# Minibinder variants against a Eurotiales alginate lyase

The target is alginate lyase 2 from Eurotiales, or possibly one domain of it.

Target sequence: MTVELTVPEADDGDYGTVIGQVFSAEYSKPVVELYYKPSGDIYMGVEQTTTGGDTDFNLVGNIPEGTKFTYELGYSNDVLSFSLNGGTKQTFDTSQLGYPDSYFKVGDYNQGTNDYSKVDINSITIVHE

Starting minibinder, 67 residues: MSRLTVTRPLADEDGRPPLAVVDDEGQEIAVLDPESESEVTVGGVRYRVRWRSPRGRPRWIELRRLR

The predicted pose of the binder on its target:
């Protein structure tokens, strides 16, 4: 999945606003959550179990708030992938999750006590092989 | 290879256009409403596109390939 967006204001939670997910339809839990912090730091929160409560957070880039950017989030053959602005693809093995039937979420999910965050989506593209 | 694209096809006179599912030629197939869902077929592949807006604000768009 490729998304062009701006994050004018991120949530003040520990890892910020969730701006993208791979979500399992089989066990109704995330495979990965893509986090955006007020600092512009971007984390891949890779789930270690199908039951939740064990997330591995990986710093994958930085884009200042209000700056338009593109990310690519992929899930294929038990491998998560992330790239930023057409840059180097980073990969994460998820074989522990059993490669569930999954779908994409794009948007704005607050993680902190602040009730305000804003994500402006320009485009979403999903490619299937 | 199949591709689902959601974008803002043209600005209207009143501001920023809504998000829409478009074909490879940029023609609008479906408009996304923040409180609705659509099933679309693009390149022979079925998708469900759903905009969830808990508490009356956009939270996320769900994009699911259907079997």
């Amino acid at each position: 999945m490729t998304v062009e967006l701006t994050v004018p204001e991120a949530d003040d939670g520990d890892y910020g606003t969730v701006i993208g997910q791979v979500f399992s339809a089989e066990y109704s839990k995330p495979v990965v959550e893509l986090y955006y912090k007020p600092s512009g730091d971007i984390y891949m929160g890779v789930e270690q179990t199908t039951t939740g409560g064990d997330t591995d957070f990986n710093l994958v880039g930085n884009i200042p708030e209000g700056t338009k950017f593109t990310y690519e989030l992929g899930y294929s053959n038990d491998v998560l992938s992330f790239s930023l602005n057409g840059g180097t693809k980073q990969t994460f093995d998820t074989s522990q999750l059993g490669y569930p039937d999954s779908y994409f979420k794009v948007g704005d999910y607050n993680q902190g006590t602040n009730d305000y965050s804003k994500v402006d989506i320009n485009s979403i593209t999903i490619v299937h092989e | 290879m199949s591709r689902l694209t959601v974008t803002r096809p043209l600005a209207d006179e009143d501001g920023r256009p809504p998000l829409a599912v478009v074909d490879d030629e940029g023609q609008e197939i479906a408009v996304l409403d923040p409180e609705s869902e659509s099933e679309v077929t693009v390149g022979g592949v079925r998708y469900r596109v759903r905009w969830r807006s808990p508490r009356g604000r956009p939270r996320w768009i769900e994009l699911r390939r259907l079997r």

All structures and binding effects here are computed predictions, and none of these binders has been made or assayed.

## 1. P58E and R59S

The binder changes P58E and R59S are together predicted to be helpful. In the loop before the binder's sixth strand, proline only grazes target D108, whereas glutamate lies against target Y109. Position 59, in that strand, keeps its backbone hydrogen bond to D108, which needs no particular side chain. The binder's first strand also gains contacts with target T125, I126 and H128, while binder L19 and R57 each lose one. Added contact with Y109 may contribute, but neither change is tested alone. This variant becomes the incumbent.

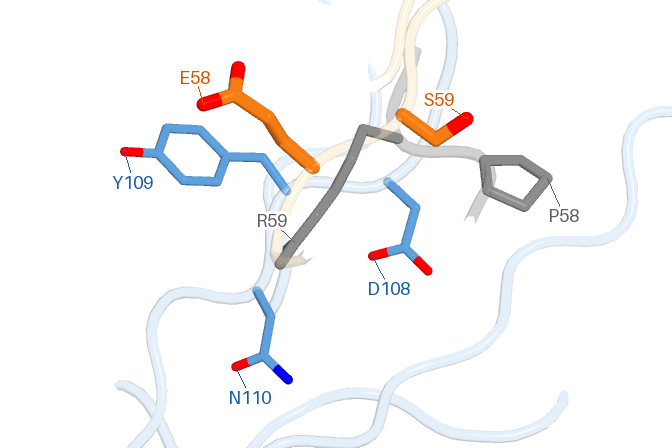
Binder changes P58E and R59S near target D108, Y109 and N110, with old side chains gray, new ones orange and target residues blue. Throughout, dashed lines are the polar contacts of just the one model drawn; the text counts only contacts that most of the models share.

## 2. E58Y and L63A

Combining E58Y with L63A is predicted to be very harmful. Tyrosine at 58 meets target Y109 much as glutamate does. In the sixth strand, however, leucine rests against target I124 and I126 and forms a backbone hydrogen bond with target F104. Alanine loses that bond and only brushes the surface. Leaving this hydrophobic patch underfilled is the likelier cause, and the incumbent stays.

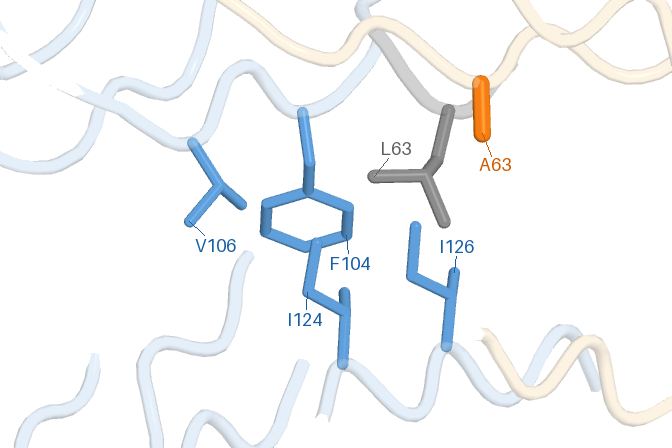
Binder L63A with target F104, V106, I124 and I126.

## 3. E62D

On its own, E62D is predicted to be harmful. This sixth-strand residue keeps its salt bridge to target K105 and its contact with target Y103, but aspartate, one methylene shorter, no longer nestles against the lysine. Binder L4 and Y47 also lose side-chain contact with target I126. The shorter reach may loosen the fit in this background, so glutamate remains.

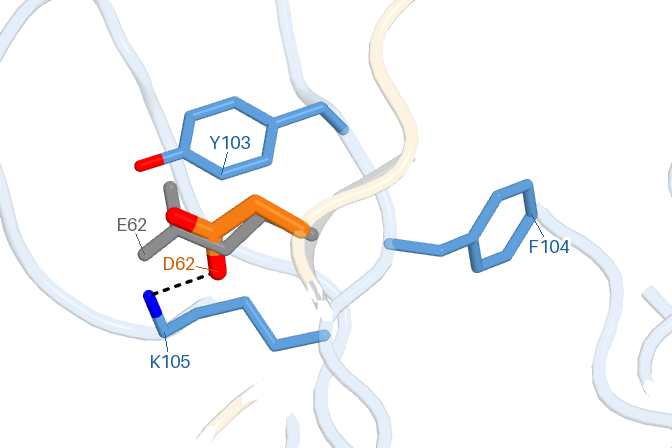
Binder E62D beside target Y103, F104 and K105.

## 4. M1Y and R3Y

With M1Y and R3Y at the binder's N-terminus, the predicted effect is harmful. Both tyrosines keep the old contacts, position 1 with target V127 and position 3 with target T125 and V127, and Y1 also reaches target E129. Nearby, binder S2 and Y47 each lose a hydrogen bond to target H128. The rings may unsettle the neighboring residues more than their extra surface repays. Neither is kept.

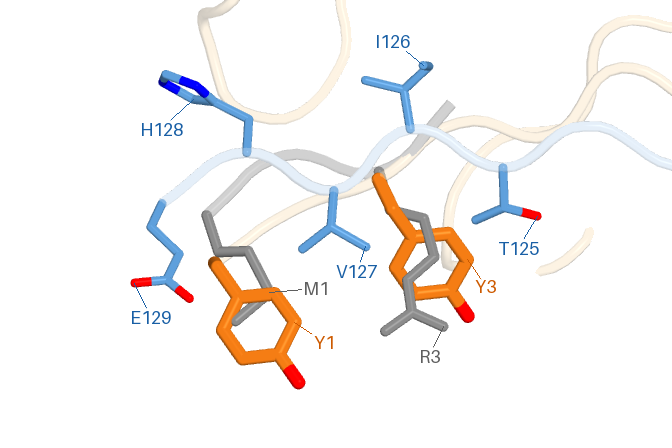
Binder M1Y and R3Y along target T125 through E129.

## 5. S2D and R64Y

The variant carrying S2D and R64Y is predicted to be strongly harmful. In the first strand, aspartate preserves the backbone pairing with target H128 but loses serine's additional hydrogen bond to that residue's backbone. In the sixth, tyrosine still leans on target Y103 but, being uncharged, cannot replace arginine's salt bridge to target D101. Either loss could matter, and the incumbent is unchanged.

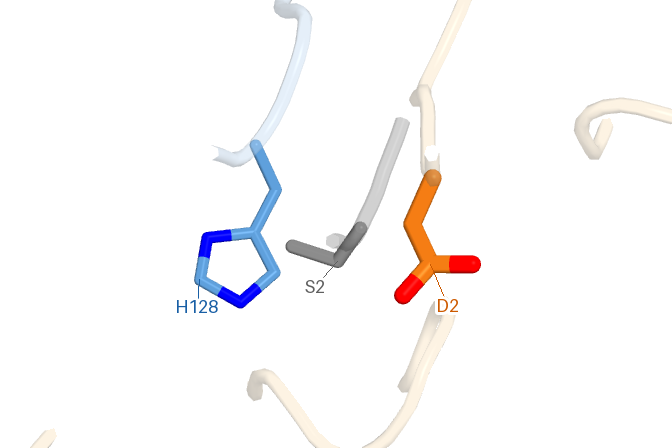
Binder S2D next to target H128.

## 6. V22L

V22L alone is predicted to be helpful. The residue belongs to the binder's second strand, and neither side chain has a lasting contact with the target. The contacts therefore do not explain the gain, although the larger leucine might improve packing within the binder. This variant is the new incumbent.

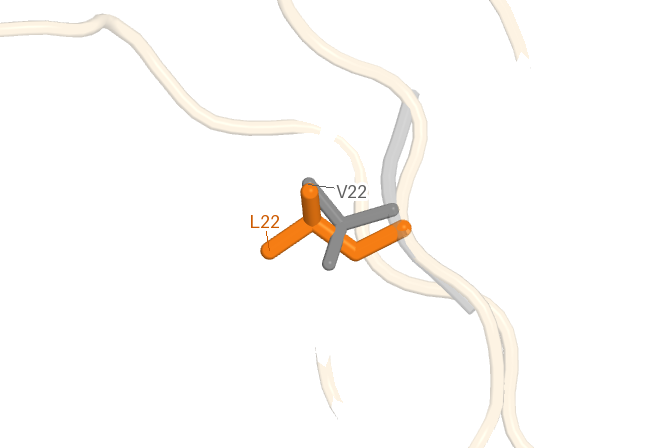
Binder V22L, with no target residue near enough to be drawn.

## 7. R8K and S59K

Taken together, R8K and S59K are predicted to be harmless, with no clear gain either. In the loop after the first strand, lysine gives up arginine's hydrogen bond to the backbone of target I121 but retains the backbone bond with target N122. Position 59 still pairs with target D108. Bonding through the main chain may be why both sites tolerate these changes. The incumbent stays.

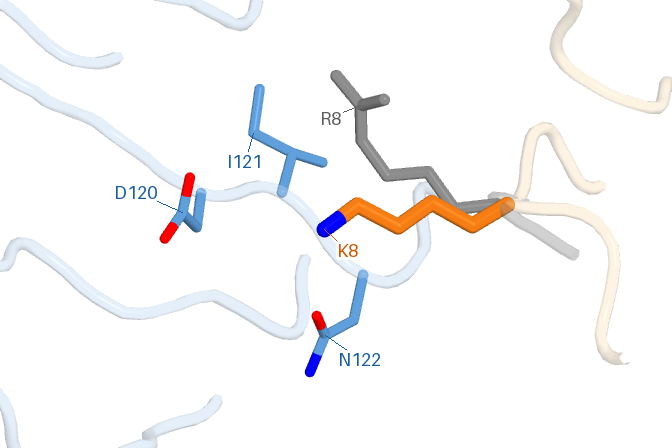
Binder R8K near target D120, I121 and N122.

## 8. S2F, Y47L and R57L

Introducing S2F, Y47L and R57L is predicted to be severely harmful. Phenylalanine touches target H128 but loses serine's hydrogen bonds to it, including the backbone pairing. In the fifth strand, leucine abandons tyrosine's contacts with target I126 and H128. At loop position 57, leucine keeps the backbone bond with target N110 but cannot make arginine's other hydrogen bonds to N110 and G112. Stripping polar groups from several anchors plausibly explains the result, though their shares are unknown. None is carried forward.

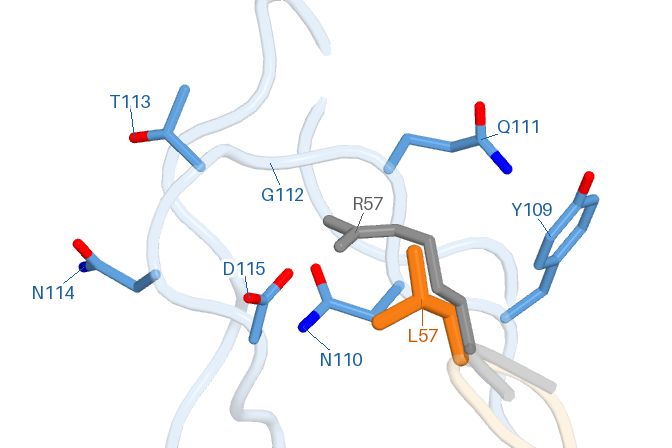
Binder R57L against the target loop from Y109 to D115.

## 9. P18R, S53D and E62D

P18R, S53D and E62D are predicted to be helpful as a set. Loop positions 18 and 53 have no persistent target contact before or after. Aspartate at 62 now retains all of glutamate's interactions with target Y103 and K105, unlike in variant 3. Elsewhere, binder S2, R8 and R57 each lose a contact, and binder R52 comes close to the similarly charged K105, so the contacts offer no clear reason for the gain. The earlier penalty for E62D may be offset here or may depend on the background. All three changes enter the incumbent.

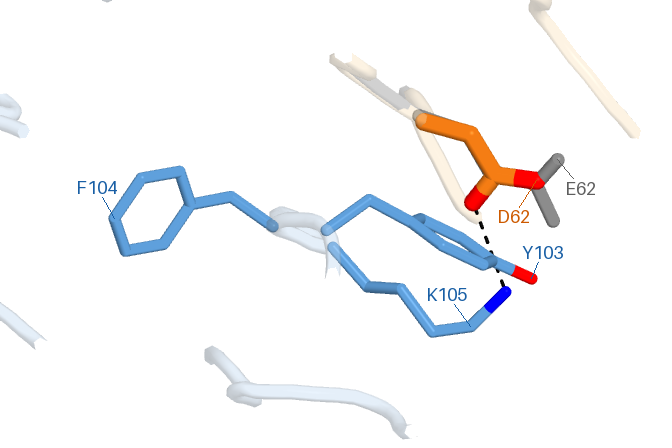
Binder E62D with target Y103, F104 and K105.

## 10. R8P and Q27R

For R8P with Q27R, the predicted effect is harmful. Binder R8 by now only skims target I121 and N122, and proline sits more closely against both. Loop position 27 stays out of steady reach of the target. These contacts do not account for the decline, though proline's restricted backbone might strain its loop. The pair is dropped.

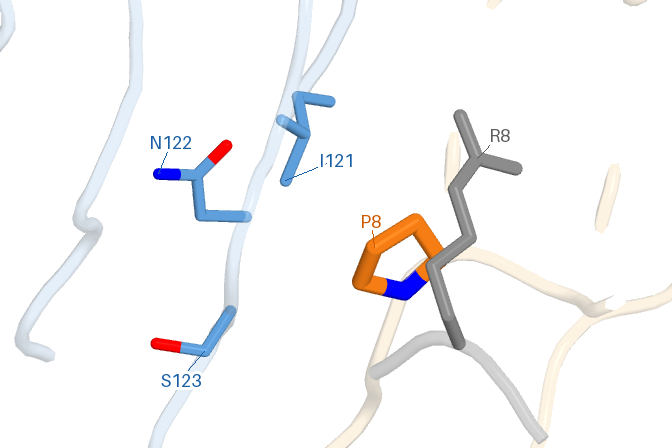
Binder R8P beside target I121, N122 and S123.

## 11. M1L, R8P and Q27R

M1L, combined with the same R8P and Q27R, is also predicted to be harmful. Leucine keeps methionine's contact with target V127 and adds target E129, and binder S2 regains its extra hydrogen bond to target H128. Positions 8 and 27 behave as in variant 10. The added terminal contacts do not rescue the pair, and the incumbent holds.

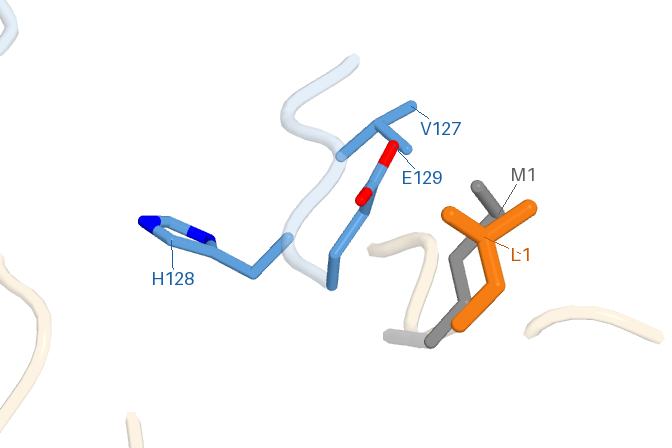
Binder M1L near target V127, H128 and E129.

## 12. L10E and E35D

Changing L10E and E35D is predicted to be harmless, leaving the design about level with the incumbent. Position 10 is in a loop and position 35 in the fourth strand, and neither engages the target consistently with either side chain. That is a plausible reason for the tolerance. The changes are not adopted.

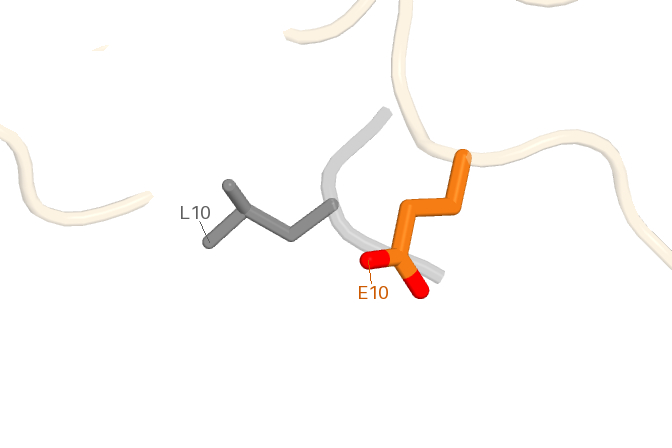
Binder L10E, with the old binder overlaid on the new pose and no target residue close enough to show.

## 13. M1W and R57N

The pairing of M1W and R57N is predicted to be highly harmful. Tryptophan touches target V127 and E129, as the other replacements at position 1 do. Asparagine keeps the contact and backbone bond with target N110, but loses arginine's hydrogen bonds to the backbone of target G112 and N114 and its salt bridge to target D115. A short, neutral side chain seems ill suited to spanning this loop, although W1 may share the blame. The incumbent remains.

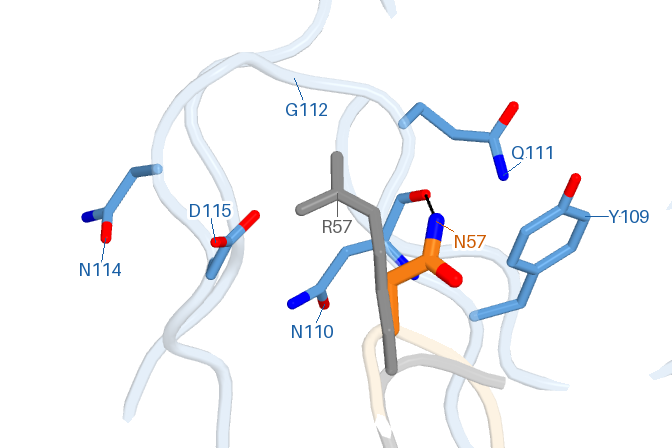
Binder R57N with target Y109, N110, Q111, G112, N114 and D115.

## 14. L4G and L63F

L4G together with L63F is predicted to be very harmful. The complex can no longer be placed reliably, so new contacts cannot be read. In the incumbent, L4 pairs through its backbone with target I126, and L63 rests on target I124 and I126. Flexible glycine could weaken the first strand, while phenylalanine could crowd the hydrophobic patch. Both are discarded.

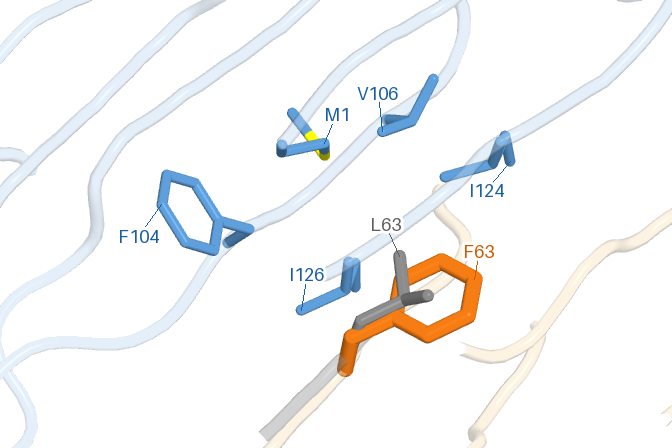
Binder L63F among target M1, F104, V106, I124 and I126.

## 15. D62E and L63F

Making D62E alongside L63F is predicted to be strongly harmful. Glutamate keeps the interactions with target Y103 and K105, and phenylalanine keeps leucine's with target F104, I124 and I126. The recognizable loss is the salt bridge from binder R64 to target D101. Since glutamate at 62 serves well in earlier incumbents, the bulky ring is the stronger suspect, perhaps displacing the end of the strand. The incumbent stays.

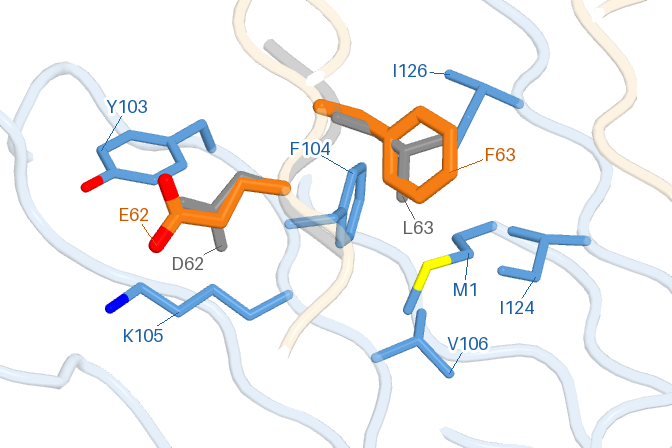
Binder D62E and L63F with target M1, Y103 through V106, I124 and I126.

## 16. R3I and I61K

The predicted effect of R3I with I61K is severely harmful, and the model finds no trustworthy arrangement of the complex. In the incumbent, R3 lies across target T125 and V127, while I61 pairs with the backbone of target V106 and touches target I124. Placing a charged lysine in these nonpolar surroundings is a likely cause, though R3I is not cleared. Neither change is retained.

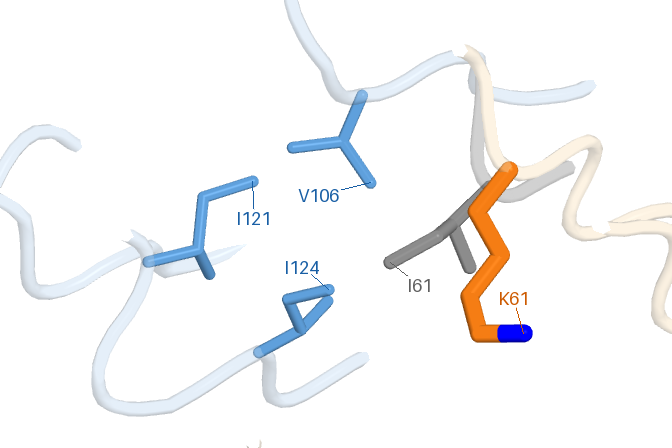
Binder I61K near target V106, I121 and I124.

## 17. M1L

By itself, M1L is predicted to be harmful. Leucine again holds the contact with target V127 and adds target E129, with no other contact lost. The contacts leave the penalty unexplained, but the result shows that touching more residues need not improve a design. Methionine stays.

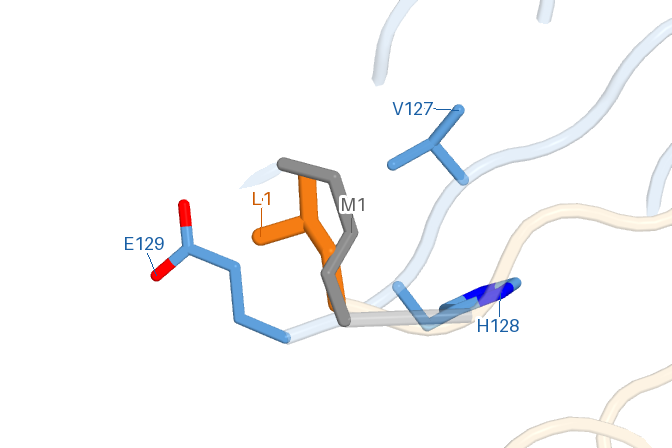
Binder M1L beside target V127, H128 and E129.

## 18. S59D and L63V

S59D and L63V are jointly predicted to be very harmful. Aspartate preserves the backbone bond with target D108, although it brings a negative charge near that acidic residue. Valine keeps the bond with target F104 and the contact with target I126, but falls short of target I124. Charge repulsion, poorer filling of the patch or both may be responsible. The incumbent is kept.

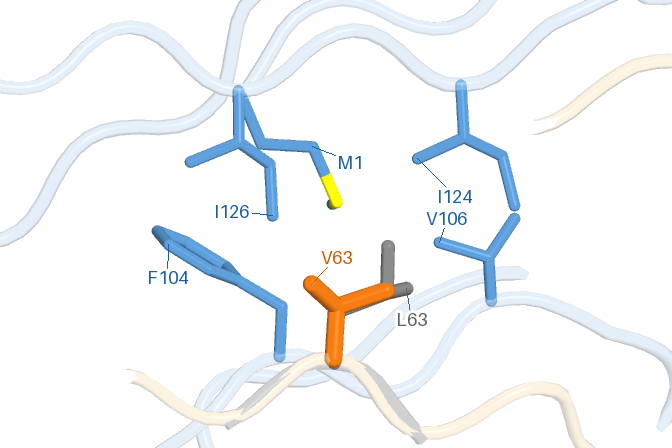
Binder L63V with target M1, F104, V106, I124 and I126.

## The final design and what the predictions favor

The best design is variant 9, which carries P18R, V22L, S53D, P58E, R59S and E62D. It is predicted to be far better than the start, with a confidently modelled interface.

Final sequence: MSRLTVTRPLADEDGRPRLAVLDDEGQEIAVLDPESESEVTVGGVRYRVRWRDPRGRESWIDLRRLR

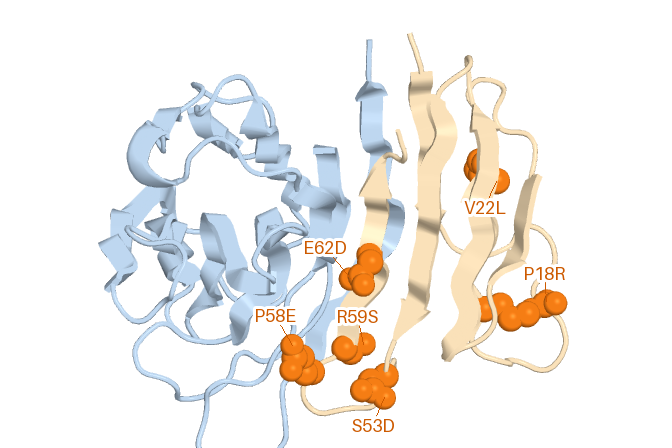
The whole final complex, with the target pale blue, the binder pale orange and side chains that differ from the start as orange spheres.

The predictions favor a binder that pairs backbones with two target segments. Binder positions 2, 4 and 6 bond to target H128, I126 and I124, and positions 59, 61 and 63 bond to target D108, V106 and F104.

Between these pairings, the target's hydrophobic patch appears to want medium aliphatic side chains: isoleucine at binder 61 and leucine at 63. Every variant with alanine, valine or phenylalanine at 63 is predicted to be much worse, though each carries a second change. Binder W60 lies broadly across target V18 to Q21, K105 to G107 and Y109, but is never varied.

Around this core, the models favor complementary polar groups. Binder R57 reaches along the target loop from N110 to D115, E58 rests on Y109, an acid at 62 meets K105, and R64 and R67 meet D101. Binder S2 and Y47 attend target H128, and methionine remains the preferred residue at position 1.

The predictions argue against resizing L63, putting charge at 61 or glycine at 4, removing the arginines at 57 and 64, and adding aromatic bulk at the N-terminus, with the caution that these lessons come from combined changes. Positions away from the target also deserve attention, since V22L is predicted to help without any steady contact of its own.